Q: How does a binder grip a site where exposed hydrophobic side chains lie among polar loops and charges of both signs? The target is a catechol 2,3-dioxygenase-like lactoylglutathione lyase family enzyme from Burkholderiaceae.

Target sequence, possibly a single domain: MTDTHIMQTMKLNHLSFPSADTTATAQFFERYLGFRIAGRWEQSYIIKRQGFDVVIDHASDYRPEWPRNFHAGFELPTLEALQALYDTFRSEGVQLETGIFNNGRGSRFFCREPGGVMFELNTRSDAAPEYQGTFEE

Starting 67-residue minibinder: MSRFPSLPLEEGEEFARAGPSYEIAAQRAYEQYAAEGNSEEGKRKLERVVEELRRQIREERRRARRR

Backbone model:
């Protein structure tokens, strides 16, 4: 192996962010995004999914804010799956920023978890041909 | 076939290139217009939102050049 392969062995294995309501945030991830609550300690949670962790810390003295374009995305394999998740969010009162729309890059919608972090849920199943390779290596 | 209201393709791509916050704001305005029945008053409101978003994008680009 050459030196350039060392960087390809790194794994993005976690993110950490604050929430004003860590229990609501952790429960959102567990209920809707396929995470498992793996641990908690004073006002914090570790949640896990597919080798990726999220650490949620309590923000008792402030309301967390992020730059307006900050978000993370989850991809679903089909428009039908995306629609089903959207309908679930809508019926259960998850904060939806948009409906489902497609500006050529594939269908998607934006929402917020209870602590205010924005998420994009998307599919490439109906993306224009030039966008089918998005996220591929 | 109107289950997923979207901006016209050109405007959608315009705001997507400007960033997610502009894309979301434009999409929300279009959804509101559709929810109000595509009325003439709703169309004028949508046009004002689109114009304001374009103004903000120009202002943001002007500020970035001064840094």
């Amino acid at each position: 192996m050459t030196d350039t392969h060392i960087m390809q062995t790194m794994k993005l294995n976690h993110l950490s962010f604050p929430s004003a309501d860590t229990t609501a945030t952790a429960q959102f991830f567990e209920r809707y995004l396929g995470f498992r609550i793996a641990g908690r300690w004073e006002q914090s949670y570790i949640i896990k999914r597919q080798g990726f962790d999220v650490v949620i810390d309590h923000a008792s003295d402030y309301r967390p804010e992020w730059p307006r374009n900050f978000h993370a995305g989850f991809e679903l394999p089909t428009l039908e799956a995306l629609q089903a998740l959207y309908d679930t969010f809508r019926s259960e009162g998850v904060q939806l920023e948009t409906g489902i729309f497609n500006n050529g890059r594939g269908s998607r919608f934006f929402c917020r978890e209870p602590g205010g972090v924005m998420f994009e849920l998307n599919t490439r199943s109906d993306a224009a041909p030039e966008y089918q390779g998005t996220f591929e290596e | 076939m109107s289950r997923f209201p979207s901006l016209p393709l050109e405007e959608g791509e315009e705001f997507a290139r400007a960033g997610p916050s502009y894309e979301i704001a434009a999409q929300r305005a279009y959804e509101q217009y559709a929810a109000e029945g595509n009325s003439e008053e709703g169309k004028r409101k949508l046009e004002r939102v689109v114009e304001e978003l374009r103004r903000q994008i120009r202002e943001e680009r002007r500020r970035a050049r001064r840094r």

A: It has to cover greasy surface while giving partners to the polar groups it buries. Every structure and change in binding here comes from computation, not measurement.

Q: Binder E23, in helix 2, rests on target F101 and hydrogen-bonds to N103. Rate E23→K: helps, hurts, or neutral?

A: It is predicted to hurt. No reliable pose emerges, so the charge reversal is only a suspected cause.

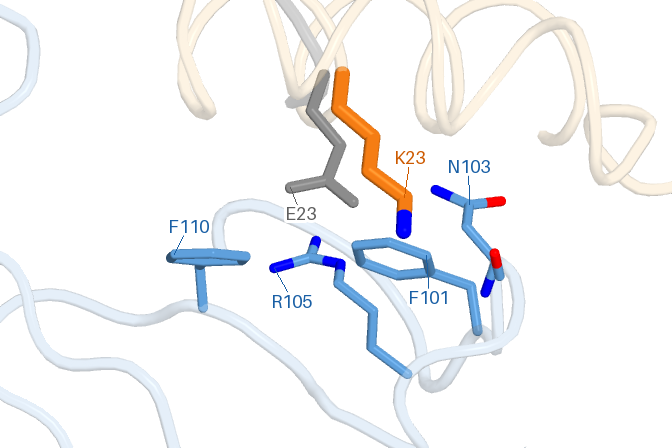
E23→K, overlaid on the earlier pose near target F101, N103 and R105, with the old side chain gray, the new orange and target residues blue. In every panel, a dashed line is a polar contact in that particular model; some don't hold up in repeat predictions, and the text doesn't count them.

Q: Binder E13 grazes target N103, while binder E31 meets target T98 and the G99 backbone. Estimate whether E13→D with E31→K improves, impairs, or maintains binding.

A: Likely impairs. The variant cannot be placed confidently, and neither mutation can be blamed alone.

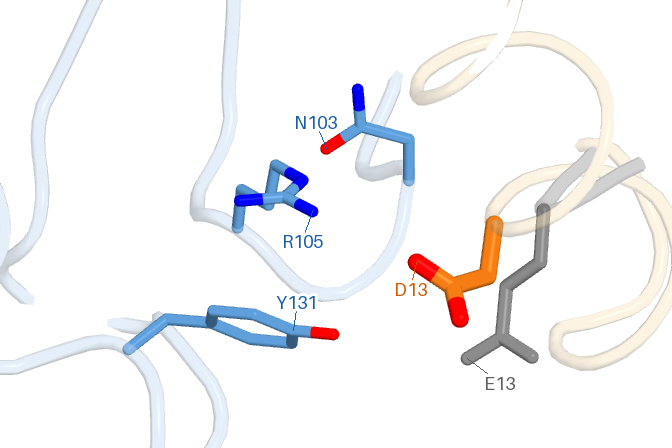
E13→D beside target N103, R105 and Y131.

Q: Binder I24 sits against target F110 and M118. Is binding better with I24→L?

A: No, it is predicted to be about the same, so I24 stays. Leucine covers the same hydrophobic pair, though the pose shifts and some contacts elsewhere change.

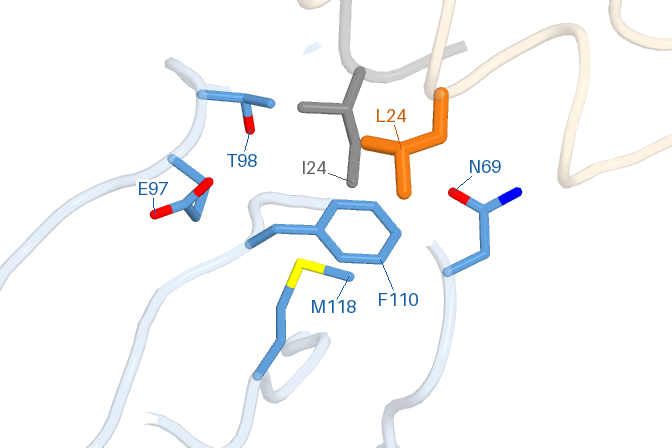
I24→L beside target F110 and M118.

Q: Binder P5, in the opening loop, skims target I100 and F101. Will P5→I let the binder engage more strongly?

A: No, about as strongly in the model, and proline stays. Isoleucine only skims them too.

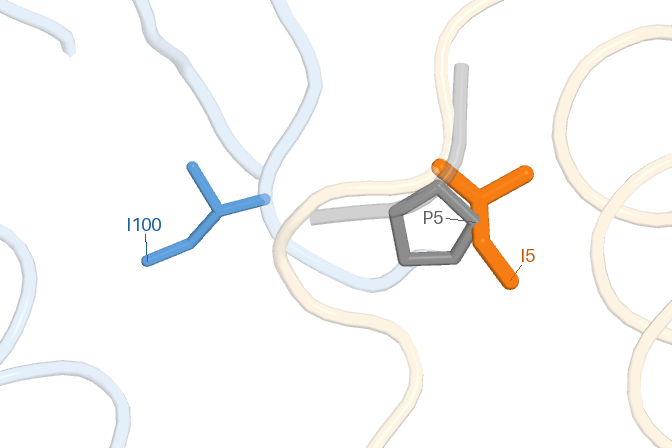
P5→I beside target I100.

Q: Binder P20, in helix 2, leans on target H71. Does P20→T disrupt association?

A: No, the prediction is that it promotes association, making this the running best. Threonine reaches target N69 and F110 as well as H71, so a fuller fit probably explains the gain.

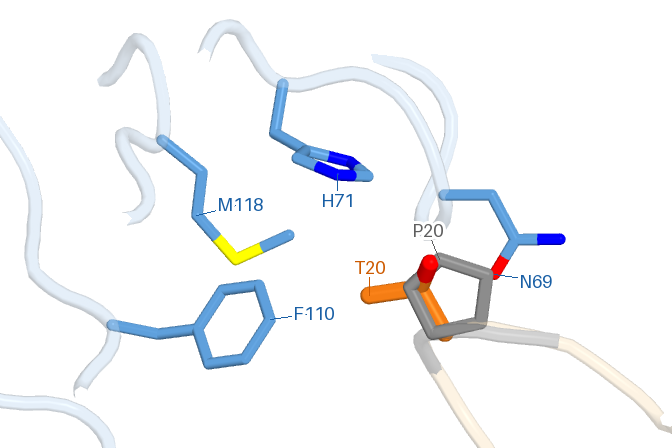
P20→T among target N69, H71 and F110.

Q: Binder L9, in helix 1, lies against target N103. Does L9→R help, hurt, or make no difference?

A: It helps predicted binding and is carried forward. Arginine lies along target N103 and G104 and forms a salt bridge with E130, while binder E13 gains a hydrogen bond to target Y131. Its length and positive tip seem to suit this acidic edge.

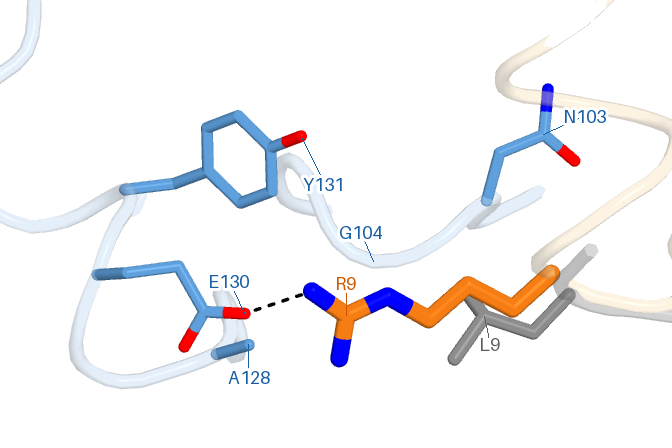
L9→R near target N103, G104, E130 and Y131.

Q: Binder P5 still just brushes target I100 and F101. What is your estimate for P5→L?

A: It likely impairs binding. Leucine makes the same faint contact, and binder T20 loses a backbone hydrogen bond to target N69. The local contacts don't explain the drop.

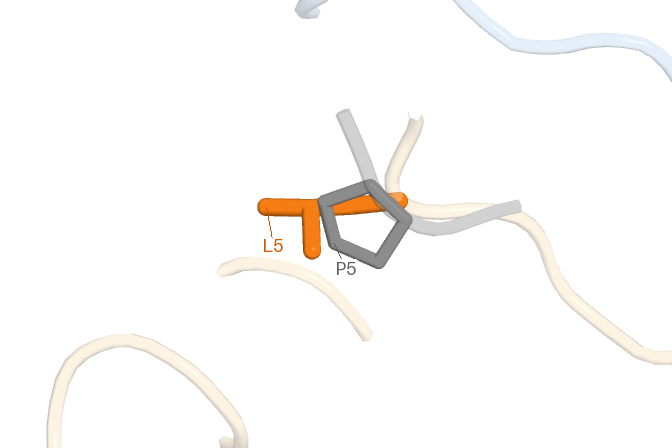
P5→L, with no target residue near enough to draw.

Q: Binder R9 pairs with target E130, and binder R28, in helix 2, with target E97. Is binding better with R9→E and R28→Q?

A: No, it is predicted to be worse. Binder E9 finds no steady contact, and Q28 hydrogen-bonds to target E97 without the charge pairing. Losing both salt bridges is the likely cost, though their shares are unknown.

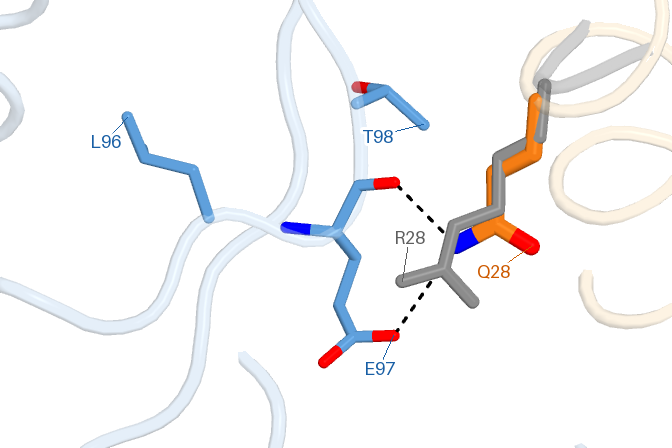
R28→Q beside target L96, E97 and T98.

Q: Binder T20 touches target N69, H71 and F110; binder E23 touches target F101 and now pairs with R105. Will T20→N with E23→M strengthen engagement?

A: No, the computed engagement is far weaker. No trustworthy pose remains, so it is only a guess that both threonine's fit and glutamate's charge are missed.

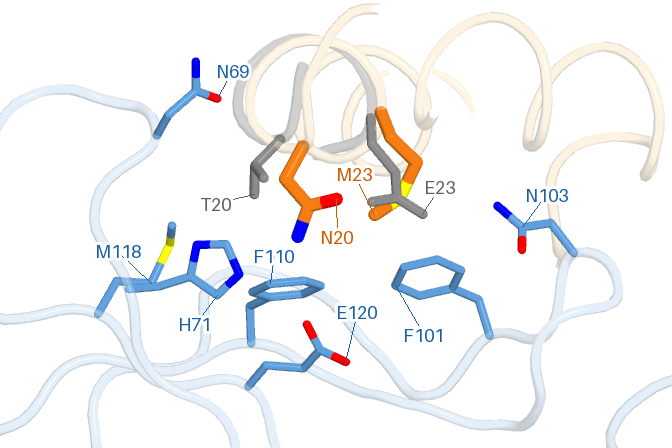
T20→N and E23→M among target N69, H71, F101 and F110.

Q: Binder R3 currently has no stable contact, while E23 meets target F101 and R105. Do R3→K and E23→A disrupt association?

A: Yes, in the prediction they do. Neither new residue holds the target steadily, and binder E13 sits close to the like-charged target E130. Trimming the glutamate is the likelier cause, but it isn't isolated.

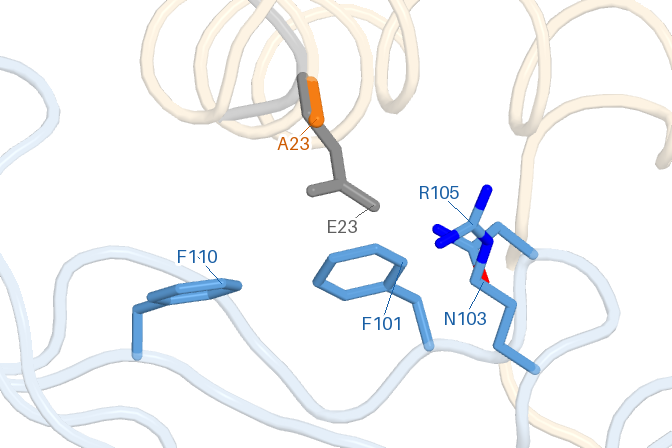
E23→A near target F101, N103 and R105.

Q: Binder G12, in helix 1, hardly reaches target N103, and binder G19, in a loop, grazes target N69. How do you rate G12→Q with G19→T?

A: They hurt predicted binding badly. Q12 gains contact with target F101 and N103, but binder S6 loses its hold on target F101 and N102. T19 still only grazes the target. Glutamine may crowd its neighbours away, or the loop may need glycine's flexibility.

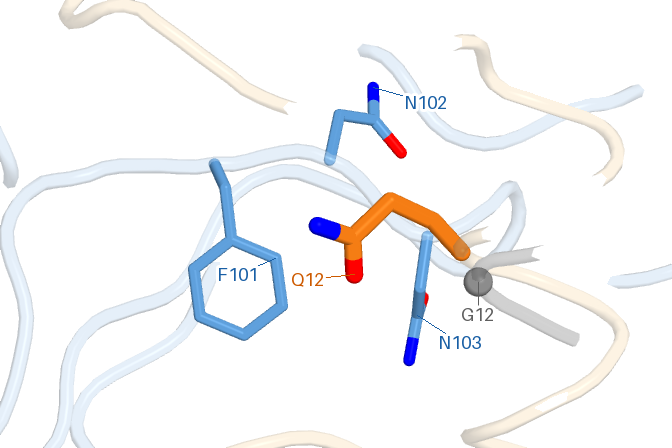
G12→Q beside target F101, N102 and N103.

Q: Binder S21, in helix 2, hydrogen-bonds to target R68 and N69; binder V50, in helix 3, has no lasting contact. Would S21→A with V50→L improve, impair, or maintain binding?

A: Likely improve, and both join the running best. Alanine keeps the packing against target R68 and the backbone bond to N69, so the hydroxyl appears dispensable. L50 stays off the interface. Alanine's preference for helices or better internal packing by leucine could be responsible.

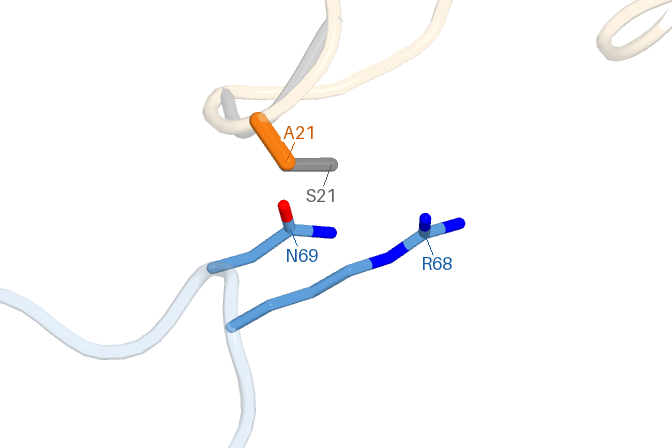
S21→A beside target R68 and N69.

Q: Binder R9 bridges to target E130, and binder G42, in helix 3, makes no steady contact. Is binding better with R9→E and G42→A?

A: No, worse by prediction. E9 still lies on target N103 and G104 but lacks the salt bridge, and binder A42 adds no contact. That points toward the charge at position 9.

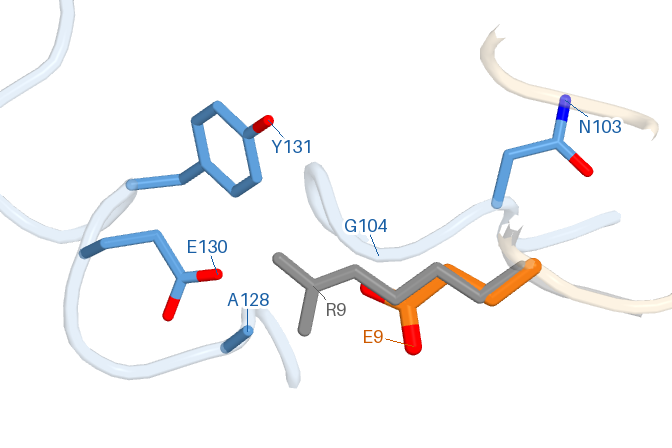
R9→E near target N103, G104 and E130.

Q: Binder A21 meets target R68 and N69, and binder Y22 brushes that arginine. Will A21→S with Y22→A give a stronger grip?

A: No, a weaker one is expected. Serine regains its hydrogen bonds and A22 loses touch with the target. The restored bonds apparently don't compensate for losing the alanine, the tyrosine, or both.

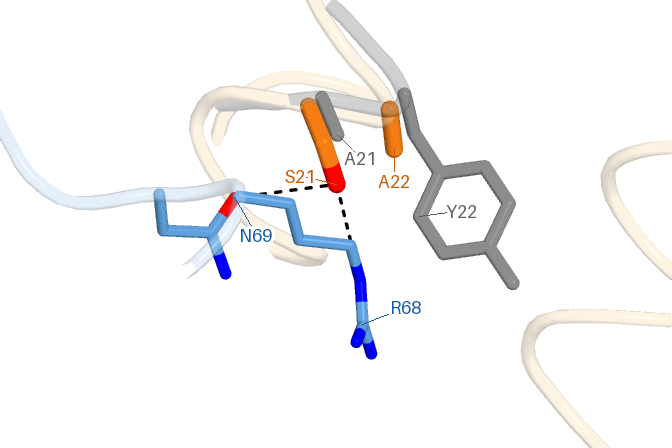
A21→S and Y22→A beside target R68 and N69.

Q: Binder Q27, in helix 2, lies across target T98 and F101; binder E60, in helix 3, pairs with target R68. Do Q27→I and E60→D disrupt association?

A: Yes, modelled association suffers. Both keep their partners, but binder E13 and E23 stop packing against target Y131 and F110, respectively. A branched side chain or a shorter acid may subtly alter the fit.

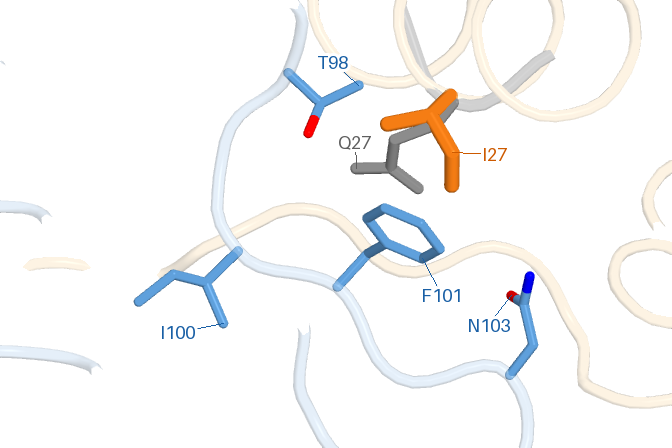
Q27→I near target T98 and F101.

Q: Binder G19 skims target N69, and binder A21 rests against target R68. Rate G19→T with A21→E: helpful, harmful, or neutral?

A: Very harmful, as predicted binding goes. E21 forms a salt bridge with target R68 and binder T19 presses on target N69, yet binder E13, T20 and E23 all lose packing. Both variants containing T19 fare far worse, which suggests the glycine matters, though neither isolates it.

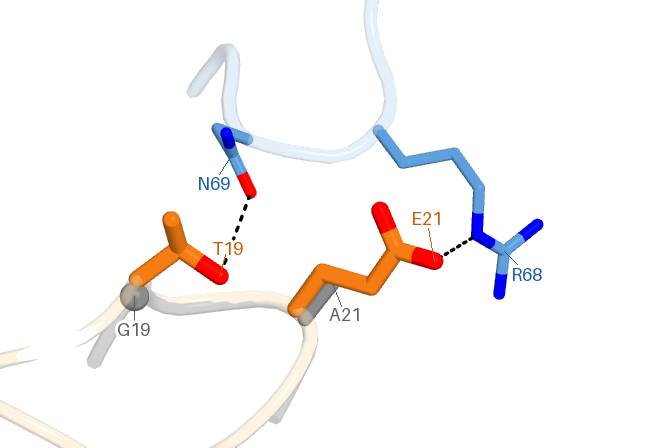
G19→T and A21→E beside target R68 and N69.

Q: In the binder's opening loop, F4 touches target Q83 and I100, and P5 grazes target I100 and F101. Is binding better with F4→V and P5→L?

A: Yes, it is predicted to be better, and this becomes the running best. V4 nestles against target L79, I100 and F101, and binder L5 forms a backbone-to-backbone hydrogen bond with target I100. Since P5→L alone fares worse in an earlier design, the smaller valine may let the loop settle close enough for that bond.

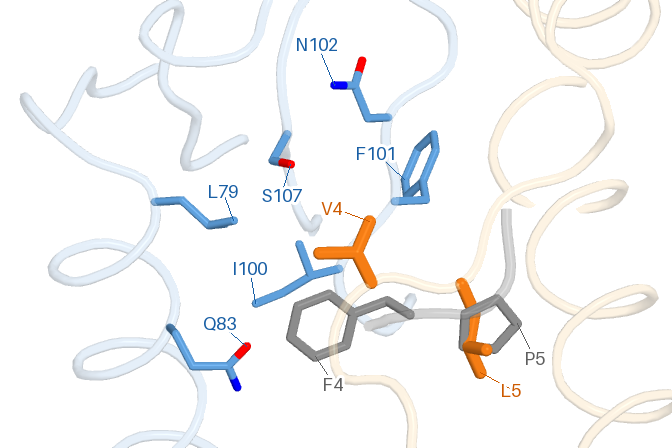
F4→V and P5→L near target L79, Q83, I100 and F101.

Q: Binder V4 fills that hydrophobic patch, and R9 meets target G104 and E130. Will V4→I with R9→T engage the target more strongly?

A: No, less strongly in the model. Isoleucine keeps valine's partners, but threonine scarcely reaches the target, and binder E13 trades its bond to target Y131 for a salt bridge with R105. Losing arginine's reach and charge is the probable cause.

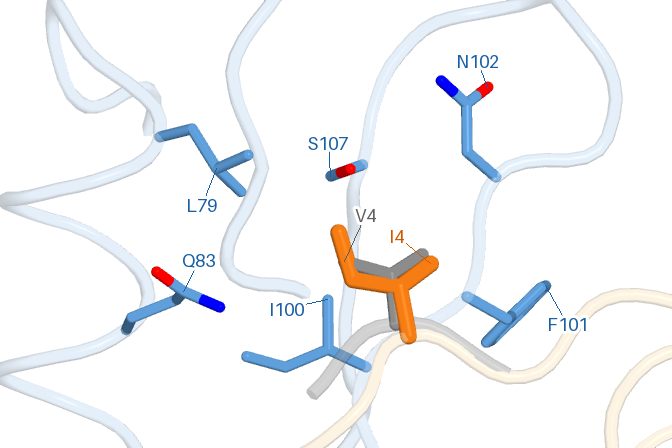
V4→I near target L79, I100 and F101.

Q: Binder Q56, in helix 3, has no regular contact with the target. Does Q56→E disrupt association?

A: No, predicted association is essentially unaffected. Glutamate finds no steady partner either, and the running best stays.

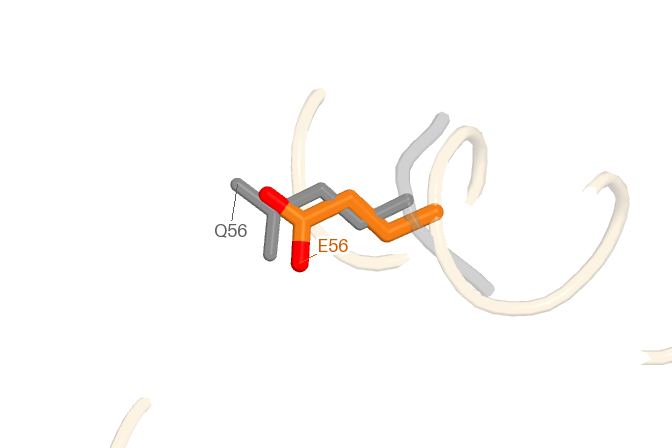
Q56→E, with no target residue close enough to show.

Q: Which design is best overall?

A: The one carrying F4→V, P5→L, L9→R, P20→T, S21→A and V50→L. It is predicted to bind far better than the start, with a confidently modelled interface.

Its sequence: MSRVLSLPREEGEEFARAGTAYEIAAQRAYEQYAAEGNSEEGKRKLERVLEELRRQIREERRRARRR

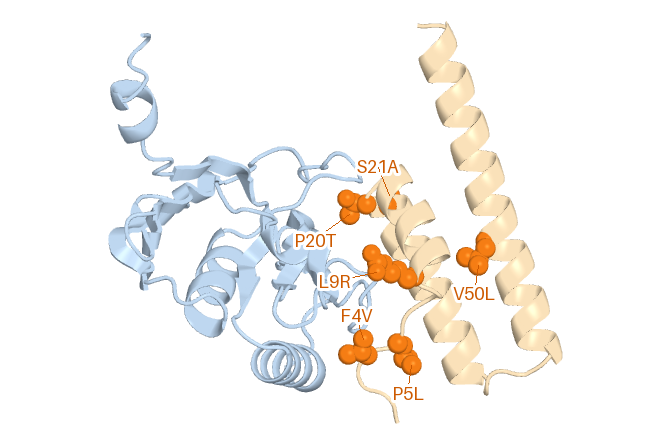
The final complex, with the target pale blue, the binder pale orange and mutated side chains as orange spheres.

Q: So what does this target want from a binder?

A: The predictions favor a hydrophobic centre ringed by matched polar groups. Binder helix 2 carries much of the interface: threonine at 20 against target N69, H71 and F110, a small residue at 21, and isoleucine or leucine at 24 over target F110 and M118. Binder E23, Q27 and E31 line the target loop from T98 to N103.

Around these, they favor arginines at binder positions 9 and 28 facing target E130 and E97, with binder E60 facing target R68. In the opening loop, they favor valine at 4 together with leucine at 5.

They argue against lysine at 23, removing the arginine at 9, and leucine at 5 while phenylalanine remains at 4. Threonine in place of binder G19 also looks costly, although that evidence comes only from paired mutations. A new salt bridge or hydrogen bond is no assurance of a predicted gain, especially when neighbouring residues lose their packing.